# Mutating an antibody Fv against a helix-turn-helix protein

The target was a helix-turn-helix protein from Alphaproteobacteria, or possibly one domain of it, and the binder was an antibody Fv. All structures and binding outcomes described here were predicted by computation, and none was measured in an assay.

Target sequence: MTPAEISEARRTLSLTQGQLAAVMGLRGPAAISEWESGKRSPDGRSVRLIEAYLAGYRPGDWPI

Starting design: VH: QVQLLESGGGLVQPGGSLRLSCAASGFTFRFYFMSWVRQAPGKGLEWVSGINSLGSNIYYADSVKGRFTISRDNSKNTLYLQMNSLRAEDTAVYYCARGQDTDLSDFRLAYWGQGTLVTVSS VL: QSVLTQPPSASGTPGQRVTISCSGSSSNIGSNYVSWYQQLPGTAPKLLIYKNNQRPSGVPDRFSGSKSGTSASLAISGLQSEDEADYYCSAWDNSLKAGVFGGGTKLTVL

Here is the predicted structure of the unmutated complex.
């Protein structure tokens, strides 16, 4: 999943970087920002979790 | 630029079949909920069918259940509608539309193709 | 026949404010966000409002939406001749497991 694809996925989910970090169990938006800039790449489990969200999975803390 | 291009419309007799395609470009197709929406000549919009990003959740309007099949090929960035047992009331322009939120509480169709005409007539 | 009920027509003069109502039920508008679409003659529909009251980029702020209970409203202020179009409301229906539209409202600018 490329940096541009991560940004597109997050916007499709209507989430801020902070909101995506929260539902993924990350400490803050910095990891998402680094993925979207290309500074770091997400691990395979993070990619799979994003893909699960895109397919309709919603954890209990999903923002309304 | 987001583009959706429908094809496969035409004239068909009642009881016939037709397959519509929608070629998608300018976005990551596999991320989006996709819909077919139709509009009979001089009439309003009718939602027909929708499919989530992975194709794991599929939905139909009651008017087409059992006759129409939606599918997608994410490797070809293409949405399909197989229409069987066609009736005169299926005559419409068929639009391909891109949704956004797969939990469906936010059911917006942000981008639309220009449509393809299906005419069912003897 | 449409699941959501809209008036079939509306009219106004340039510069005035017009509202278009959309009536649904607890299974659609009562539970889910409303979207509105504008359809100019001979063209595909265009998203005008989403999430009850949000405008996509490029939609003028004279278009506004609201929702109360199982009903929604589209308001057009500062009416212009190019606003002459058909307008549709839409939502997901949890009972039908389907998208639903209103029957459409033909807006005439006098």
């Amino acid at each position: 999943m490329t940096p541009a694809e991560i940004s597109e996925a997050r916007r499709t989910l209507s989430l801020t970087q902070g909101q995506l970090a929260a539902v993924m169990g990350l400490r803050g938006p910095a990891a998402i920002s680094e993925w979207e800039s290309g500074k770091r790449s997400p691990d395979g489990r993070s990619v799979r979790l994003i893909e699960a969200y895109l397919a309709g999975y919603r954890p209990g803390d999903w923002p309304i | 630029q987001v583009q959706l291009l429908e094809s496969g419309g035409g004239l068909v007799q009642p009881g016939g079949s037709l397959r519509l395609s929608c070629a998608a470009s300018g976005f990551t197709f596999r991320f989006y909920f996709m819909s077919w929406v139709r509009q009979a000549p001089g009439k309003g919009l009718e939602w027909v069918s929708g499919i989530n990003s992975l194709g794991s959740n599929i939905y139909y309007a009651d008017s087409v259940k059992g006759r129409f099949t939606i599918s997608r090929d994410n490797s070809k960035n293409t949405l399909y509608l197989q229409m069987n047992s066609l009736r005169a009331e299926d005559t419409a322009v068929y639009y391909c539309a891109r949704g956004q939120d797969t939990d469906l509480s936010d059911f917006r169709l942000a981008y639309w193709g220009q449509g393809t005409l299906v005419t069912v007539s003897s | 026949q449409s699941v959501l009920t809209q008036p079939p027509s509306a009219s106004g003069t340039p510069g005035q404010r017009v509202t278009i109502s959309c009536s649904g039920s607890s299974s659609n508008i009562g539970s889910n966000y409303v979207s509105w679409y504008q359809q100019l003659p001979g063209t595909a529909p265009k998203l005008l409002i989403y999430k009850n009251n949000q405008r996509p980029s490029g939609v003028p702020d004279r278009f506004s939406g609201s929702k109360s209970g199982t009903s929604a409203s589209l308001a057009i202020s500062g009416l212009q001749s190019e606003d002459e179009a058909d307008y549709y409301c839409s939502a997901w229906d949890n009972s039908l497991k389907a998208g639903v539209f209103g029957g459409g409202t033909k807006l005439t600018v006098l």

The prefixes H: and L: mark the binder's heavy and light chains, each numbered sequentially rather than by an antibody scheme. Residues without a prefix belong to the target.

The starting design sat on the target through its three heavy-chain loops. In CDR-H1, H:Phe31 lay against target Met1, Glu5, Glu8, Ala9 and Leu54. Beside it, H:Arg30 formed a salt bridge with Glu5, H:Thr28 hydrogen-bonded to Glu8, and H:Tyr32 to both Glu8 and Thr12. In CDR-H2, H:Asn52 and H:Ser53 hydrogen-bonded to the backbone of target Ala55 and Leu54, respectively, at the end of a helix, while H:Leu54 rested on Ala55. In CDR-H3, H:Gln100 and H:Thr102 also bonded to the target backbone, and H:Asp101 paired with Arg58.

Each mutant was made from the baseline, meaning the best design up to that point, and compared with it.

1. H:Phe27Pro replaced a CDR-H1 ring that only grazed target Glu8. Predicted binding strength was far lower than for the baseline. No reliable pose emerged. Since the ring made so little contact, it may have served to support the loop, a job poorly suited to the smaller, backbone-constraining proline. The starting design remained the baseline.

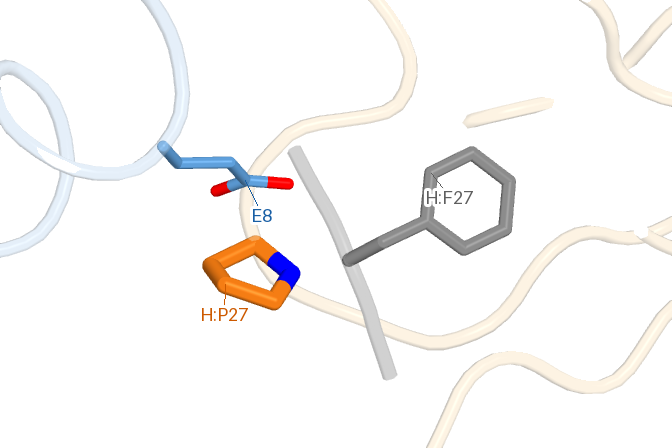
H:Phe27Pro near target Glu8, with the old side chain in gray, the new one in orange and the target in blue. In every panel, a dashed line is a polar contact in that particular model; the text follows the consensus of the predictions, so the two can differ.

2. H:Thr102Pro changed the CDR-H3 residue that hydrogen-bonded to the backbone of target Leu54 and Gly56. Once it was introduced, the Fv became a far tighter binder in the prediction. The proline had no consistent contact of its own, but H:Leu104 now lay against target Leu13 and Trp62. The H:Arg30 bridge to Glu5 and the H:Tyr32 bond to Thr12 were lost. Proline restricts backbone rotation and may have held the loop in a favorable shape. This mutant became the baseline.

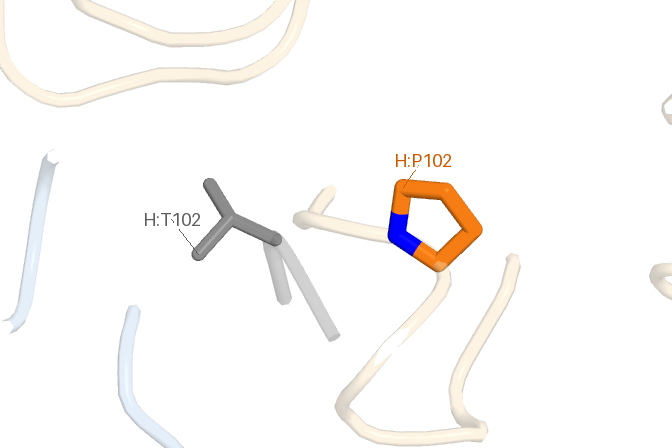
H:Thr102Pro, with no target residue close enough to be drawn.

3. H:Gln100Glu + H:Ala110Leu altered two CDR-H3 positions. The glutamine had hydrogen-bonded to target Ser14 and the backbone of Thr12, while the alanine had no lasting contact. In the model, the pair rendered the binder stickier toward the target. H:Glu100 only brushed Thr12, and H:Leu110 stayed off the target. Elsewhere, H:Thr28 packed against Glu5, H:Arg30 switched its salt bridge from Glu51 back to Glu5, H:Tyr32 regained its bond to Thr12, and H:Leu104 lost its packing. The benefit may have come from better seating of CDR-H1, though neither mutation could be credited alone. Both were carried forward.

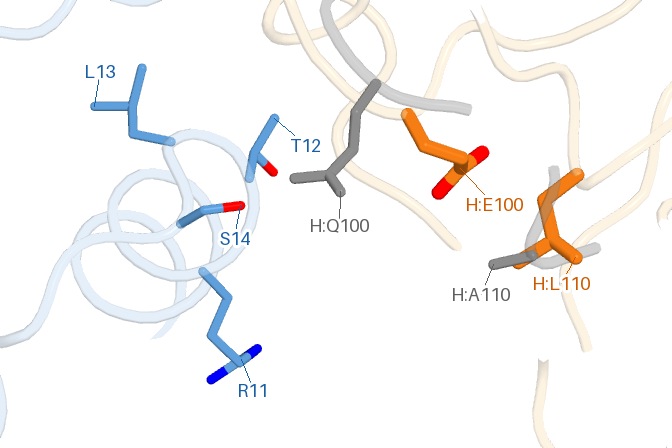
H:Gln100Glu + H:Ala110Leu with target Arg11, Thr12, Leu13 and Ser14.

4. H:Ser56Asp put a negative charge at a CDR-H2 position that lightly touched target Ala55. In terms of predicted binding, it made the Fv far inferior to the baseline. The mutant could not be placed with confidence and was dropped. Perhaps this part of the loop needed a residue as small as serine.

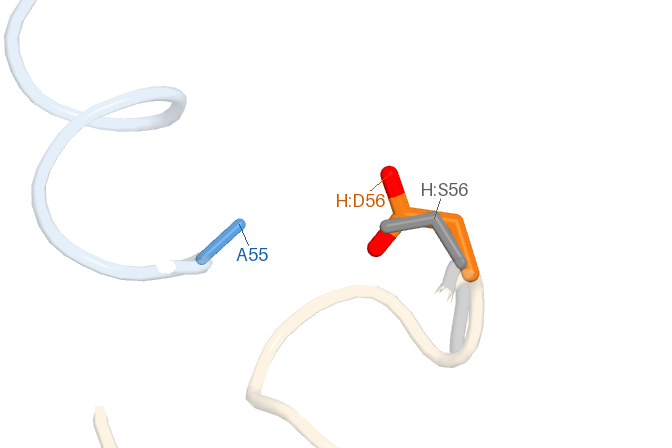
H:Ser56Asp beside target Ala55.

5. L:Gln54Glu exchanged an amide for an acid in CDR-L2, at a position with no regular target contact. Computed binding strength fell far below that of the baseline. No dependable pose was found, and the contacts did not explain the loss. The glutamine was retained.

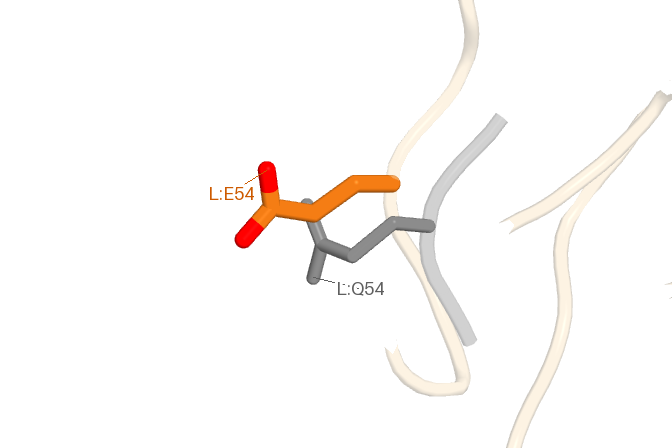
L:Gln54Glu, with no target residue within drawing distance.

6. H:Tyr32Asp + H:Asn57Asp placed acids in CDR-H1 and CDR-H2. The tyrosine had packed against and hydrogen-bonded to target Glu8 and Thr12, whereas the asparagine just reached Ala55. With both introduced, the Fv became a much weaker predicted binder. Its pose was uncertain. Losing the ring and setting a carboxylate near Glu8 was a plausible cause, but the two effects could not be separated. Neither mutation was kept.

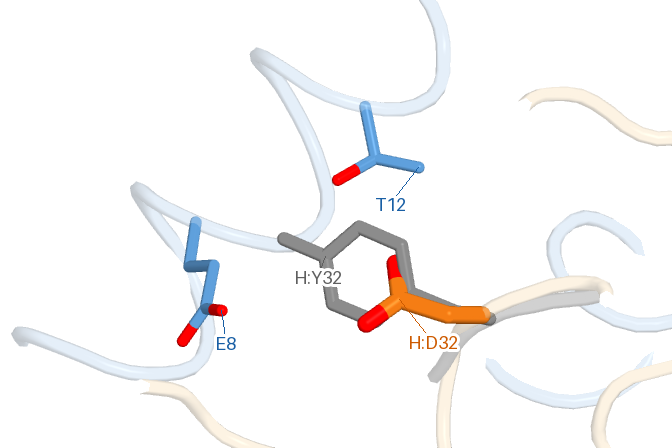
H:Tyr32Asp with target Glu8 and Thr12.

7. H:Ser53Met + H:Leu54Arg lengthened two neighboring CDR-H2 side chains. The serine had hydrogen-bonded to the backbone of target Leu54 and Ala55, and the leucine had rested on Ala55. As modelled, the pair rendered the binder far less sticky. No clear binding mode emerged. Methionine lacks a hydroxyl and arginine brings charge to a nonpolar contact, so either could have spoiled the fit at the helix end. The baseline stood.

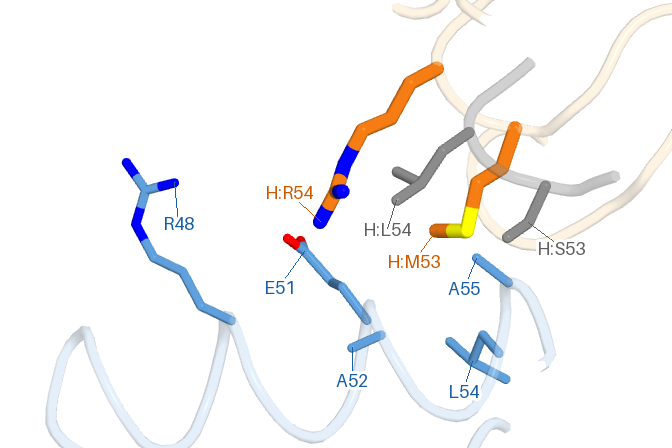
H:Ser53Met + H:Leu54Arg with target Arg48, Glu51, Ala52, Leu54 and Ala55.

8. H:Arg30Lys swapped one positive side chain for another at the CDR-H1 salt bridge to target Glu5. For binding the target, it was predicted to leave the Fv far inferior to the baseline. The complex could not be modelled reliably. Charge alone was apparently insufficient, perhaps because arginine's flat guanidinium can engage both oxygens of a carboxylate in a way lysine cannot match. Arginine stayed.

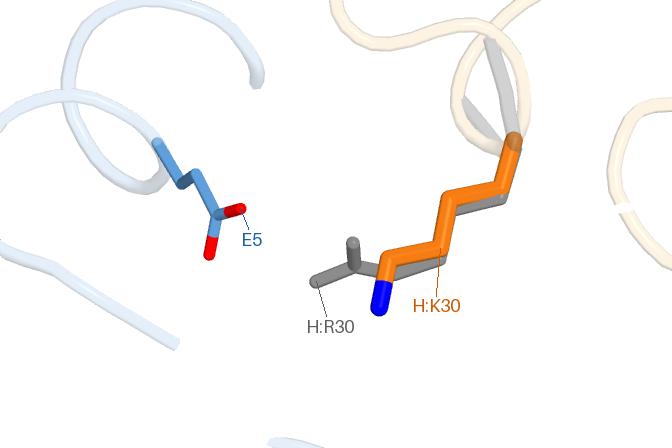
H:Arg30Lys beside target Glu5.

9. H:Asn57Met gave a longer, nonpolar side chain to a CDR-H2 position that skimmed target Ala55. Expected binding strength was far lower than for the baseline. The methionine found no stable contact. H:Asp101 gained a salt bridge to Arg58, H:Pro102 shifted its packing from Thr12 to Leu13, and H:Thr28 lost its packing on Glu5. These distant changes suggested that the asparagine helped set how the Fv sat, and it was kept.

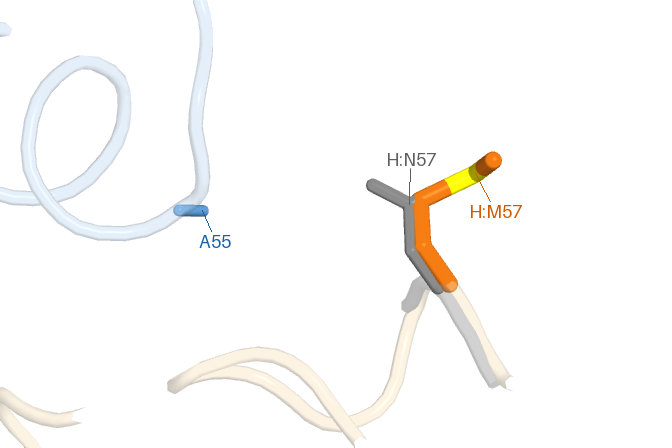
H:Asn57Met near target Ala55.

10. H:Ser56Trp put the largest side chain where serine had made a glancing contact with target Ala55. Once it was in place, the Fv became a far weaker binder by prediction. The tryptophan did pack against Ala55, and H:Leu54 gained contact with target Glu51, so the contacts alone did not account for the loss. As with aspartate, the loop may have accommodated a larger residue poorly. The mutant was set aside.

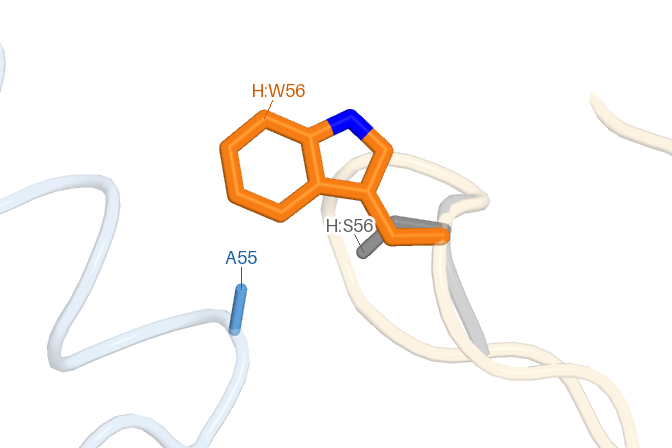
H:Ser56Trp beside target Ala55.

11. H:Ser56Tyr placed a ring bearing a hydroxyl at the same position on the edge of target Ala55. In the calculation, it rendered the binder much less sticky toward the target. There was no trustworthy pose. An acid and two aromatics had now all fared badly, consistent with a preference for small serine, which remained.

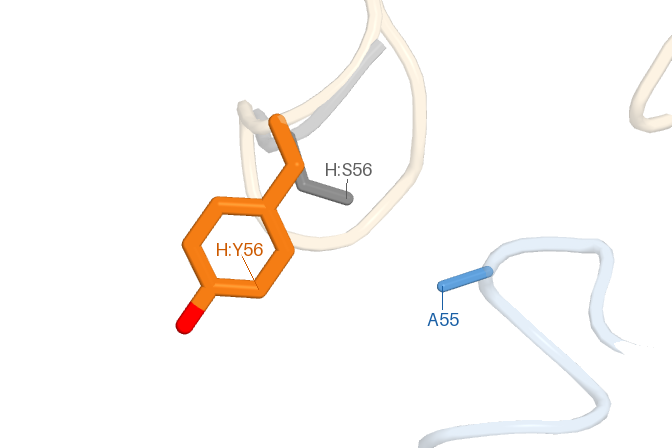
H:Ser56Tyr beside target Ala55.

12. H:Ser53Met, this time alone, replaced the serine bonded to the backbone of target Leu54 and Ala55. In predicted binding, it made the Fv far inferior to the baseline. No convincing pose was obtained, and the mutation was discarded. A short hydroxyl side chain probably suited this close approach to the target backbone. This change could by itself explain the loss in mutant 7, leaving the effect of H:Leu54Arg unknown.

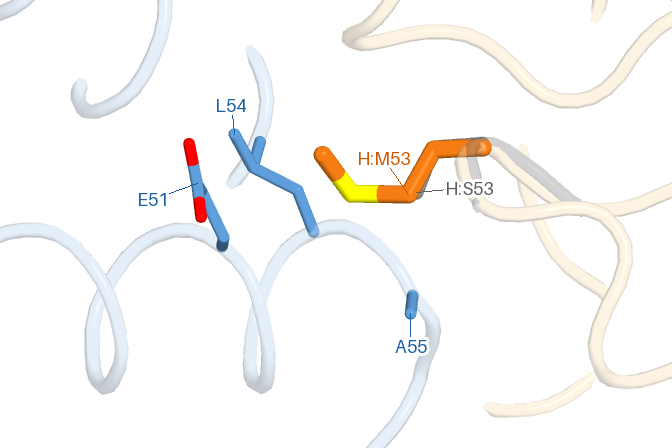
H:Ser53Met with target Glu51, Leu54 and Ala55.

13. H:Phe27Leu substituted an aliphatic side chain for the CDR-H1 ring that grazed target Glu8. Modelled binding strength was far below the baseline's. Leucine touched Glu8 just as lightly, while H:Pro102 lost its packing on Thr12. Together with the proline mutant at position 27, this suggested that the full aromatic ring helped support the binding loops. Phenylalanine was retained.

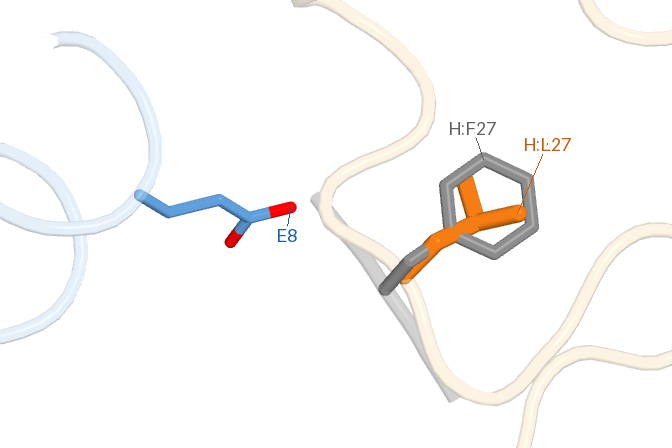
H:Phe27Leu near target Glu8.

14. H:Pro102Thr restored the original residue at a position where proline, in the current baseline, lay against target Thr12 and Leu54. With threonine back, the Fv became a far weaker predicted binder. The threonine hydrogen-bonded to Arg58, and H:Thr28 lost its packing on Glu5. Proline had now been favored in two backgrounds, probably because its rigidity and nonpolar ring were worth more than threonine's hydrogen bonds. It stayed in the baseline.

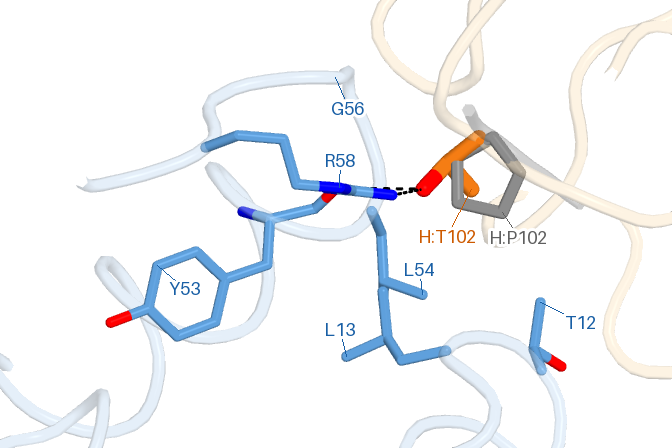
H:Pro102Thr with target Thr12, Leu13, Tyr53, Leu54, Gly56 and Arg58.

15. H:Phe31Leu changed the CDR-H1 residue nestled among target Met1, Glu5, Glu8, Ala9 and Leu54. In the model, it rendered the binder far less sticky. The mutant had no well-defined pose. Leucine, though hydrophobic, probably lacked the broad, flat surface needed to span these two stretches of the target. The baseline was unchanged.

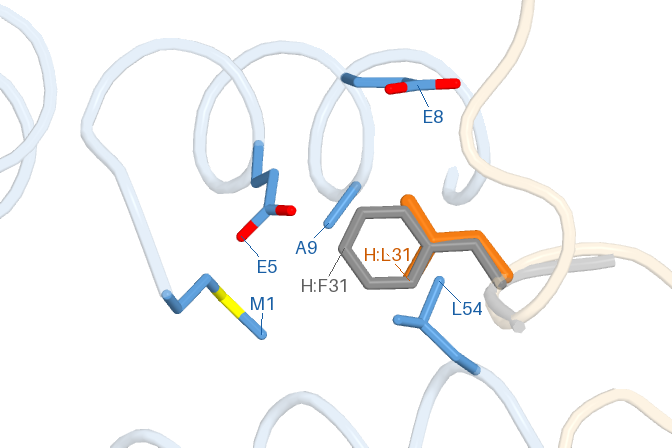
H:Phe31Leu with target Met1, Glu5, Glu8, Ala9 and Leu54.

16. H:Asp101Gly removed a CDR-H3 side chain that by now only brushed target Thr12, Ser14 and Arg58. In terms of computed binding, it made the Fv superior to the baseline. Glycine kept a faint contact with Thr12, and neighboring H:Pro102 added packing against Leu13. Shedding a poorly paired charge, or gaining backbone freedom, may have let the proline settle onto the target. This mutant became the baseline.

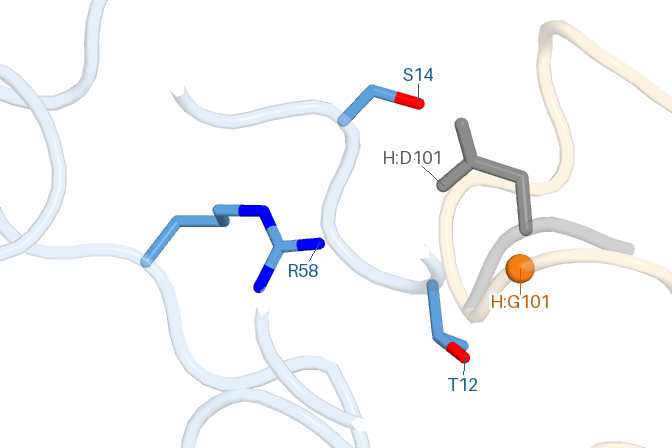
H:Asp101Gly with target Thr12, Ser14 and Arg58.

17. H:Gly99Ala added a methyl group at the base of CDR-H3, where glycine had no persistent target contact. Predicted binding strength was higher than for the baseline. Alanine had no such contact either, so the interface offered no explanation, although the methyl may have steadied the loop. The mutation was kept.

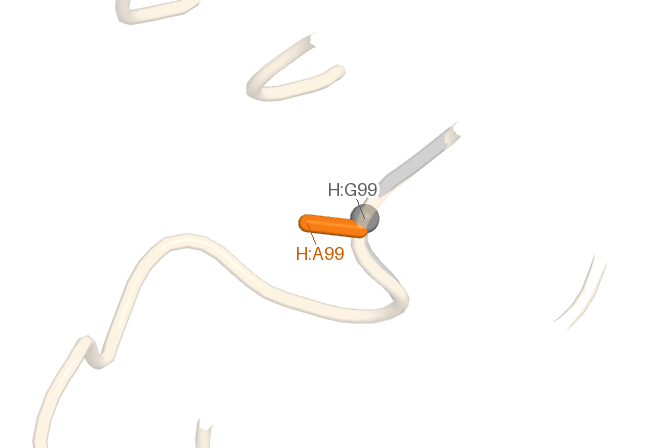
H:Gly99Ala, with no target residue near enough to be shown.

The best design overall was mutant 17, which carried H:Gly99Ala + H:Gln100Glu + H:Asp101Gly + H:Thr102Pro + H:Ala110Leu. It was predicted to bind far better than the starting design, and its interface was modelled with confidence.

Final design: VH: QVQLLESGGGLVQPGGSLRLSCAASGFTFRFYFMSWVRQAPGKGLEWVSGINSLGSNIYYADSVKGRFTISRDNSKNTLYLQMNSLRAEDTAVYYCARAEGPDLSDFRLLYWGQGTLVTVSS VL: QSVLTQPPSASGTPGQRVTISCSGSSSNIGSNYVSWYQQLPGTAPKLLIYKNNQRPSGVPDRFSGSKSGTSASLAISGLQSEDEADYYCSAWDNSLKAGVFGGGTKLTVL

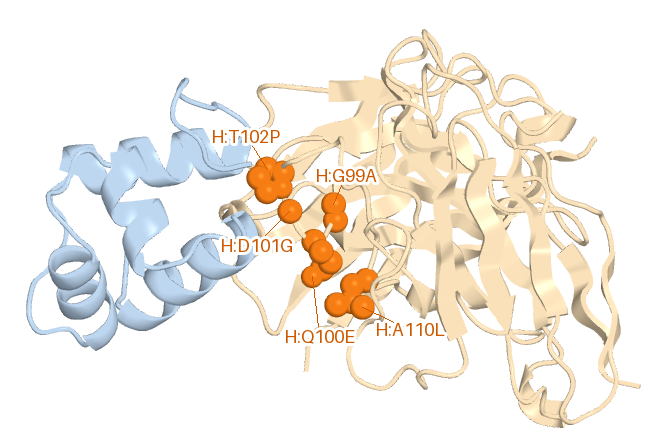
The whole final complex, with the target in pale blue, the binder in pale orange and the side chains that differ from the start as orange spheres.

Against this target, the predictions favored an interface carried by the heavy chain. Along the helix bearing Glu5, Glu8 and Thr12, they favored a broad aromatic ring at H:Phe31 and arginine over lysine at H:Arg30, with H:Thr28 and H:Tyr32 supplying hydrogen bonds and packing. At the helix end formed by target Leu54 and Ala55, the preferred arrangement used short polar side chains, H:Asn52 and H:Ser53, to bond to the backbone, with nonpolar H:Leu54 alongside. Of these positions, H:Thr28 and H:Asn52 were never varied, and H:Tyr32 and H:Leu54 were changed only in double mutants.

Every predicted gain came from CDR-H3. The models favored H:Pro102 lying against target Thr12, Leu13 and Leu54, with glycine just before it and alanine at the loop's base, while H:Glu100 and H:Leu110 were supported only as a pair. They disfavored replacing the rings of H:Phe27 or H:Phe31, enlarging H:Ser53 or H:Ser56, putting methionine at H:Asn57, and the acidic mutants tried outside CDR-H3. Several of those residues hardly met the target, so the predictions favored preserving the likely supports of the loops as carefully as the contacts themselves.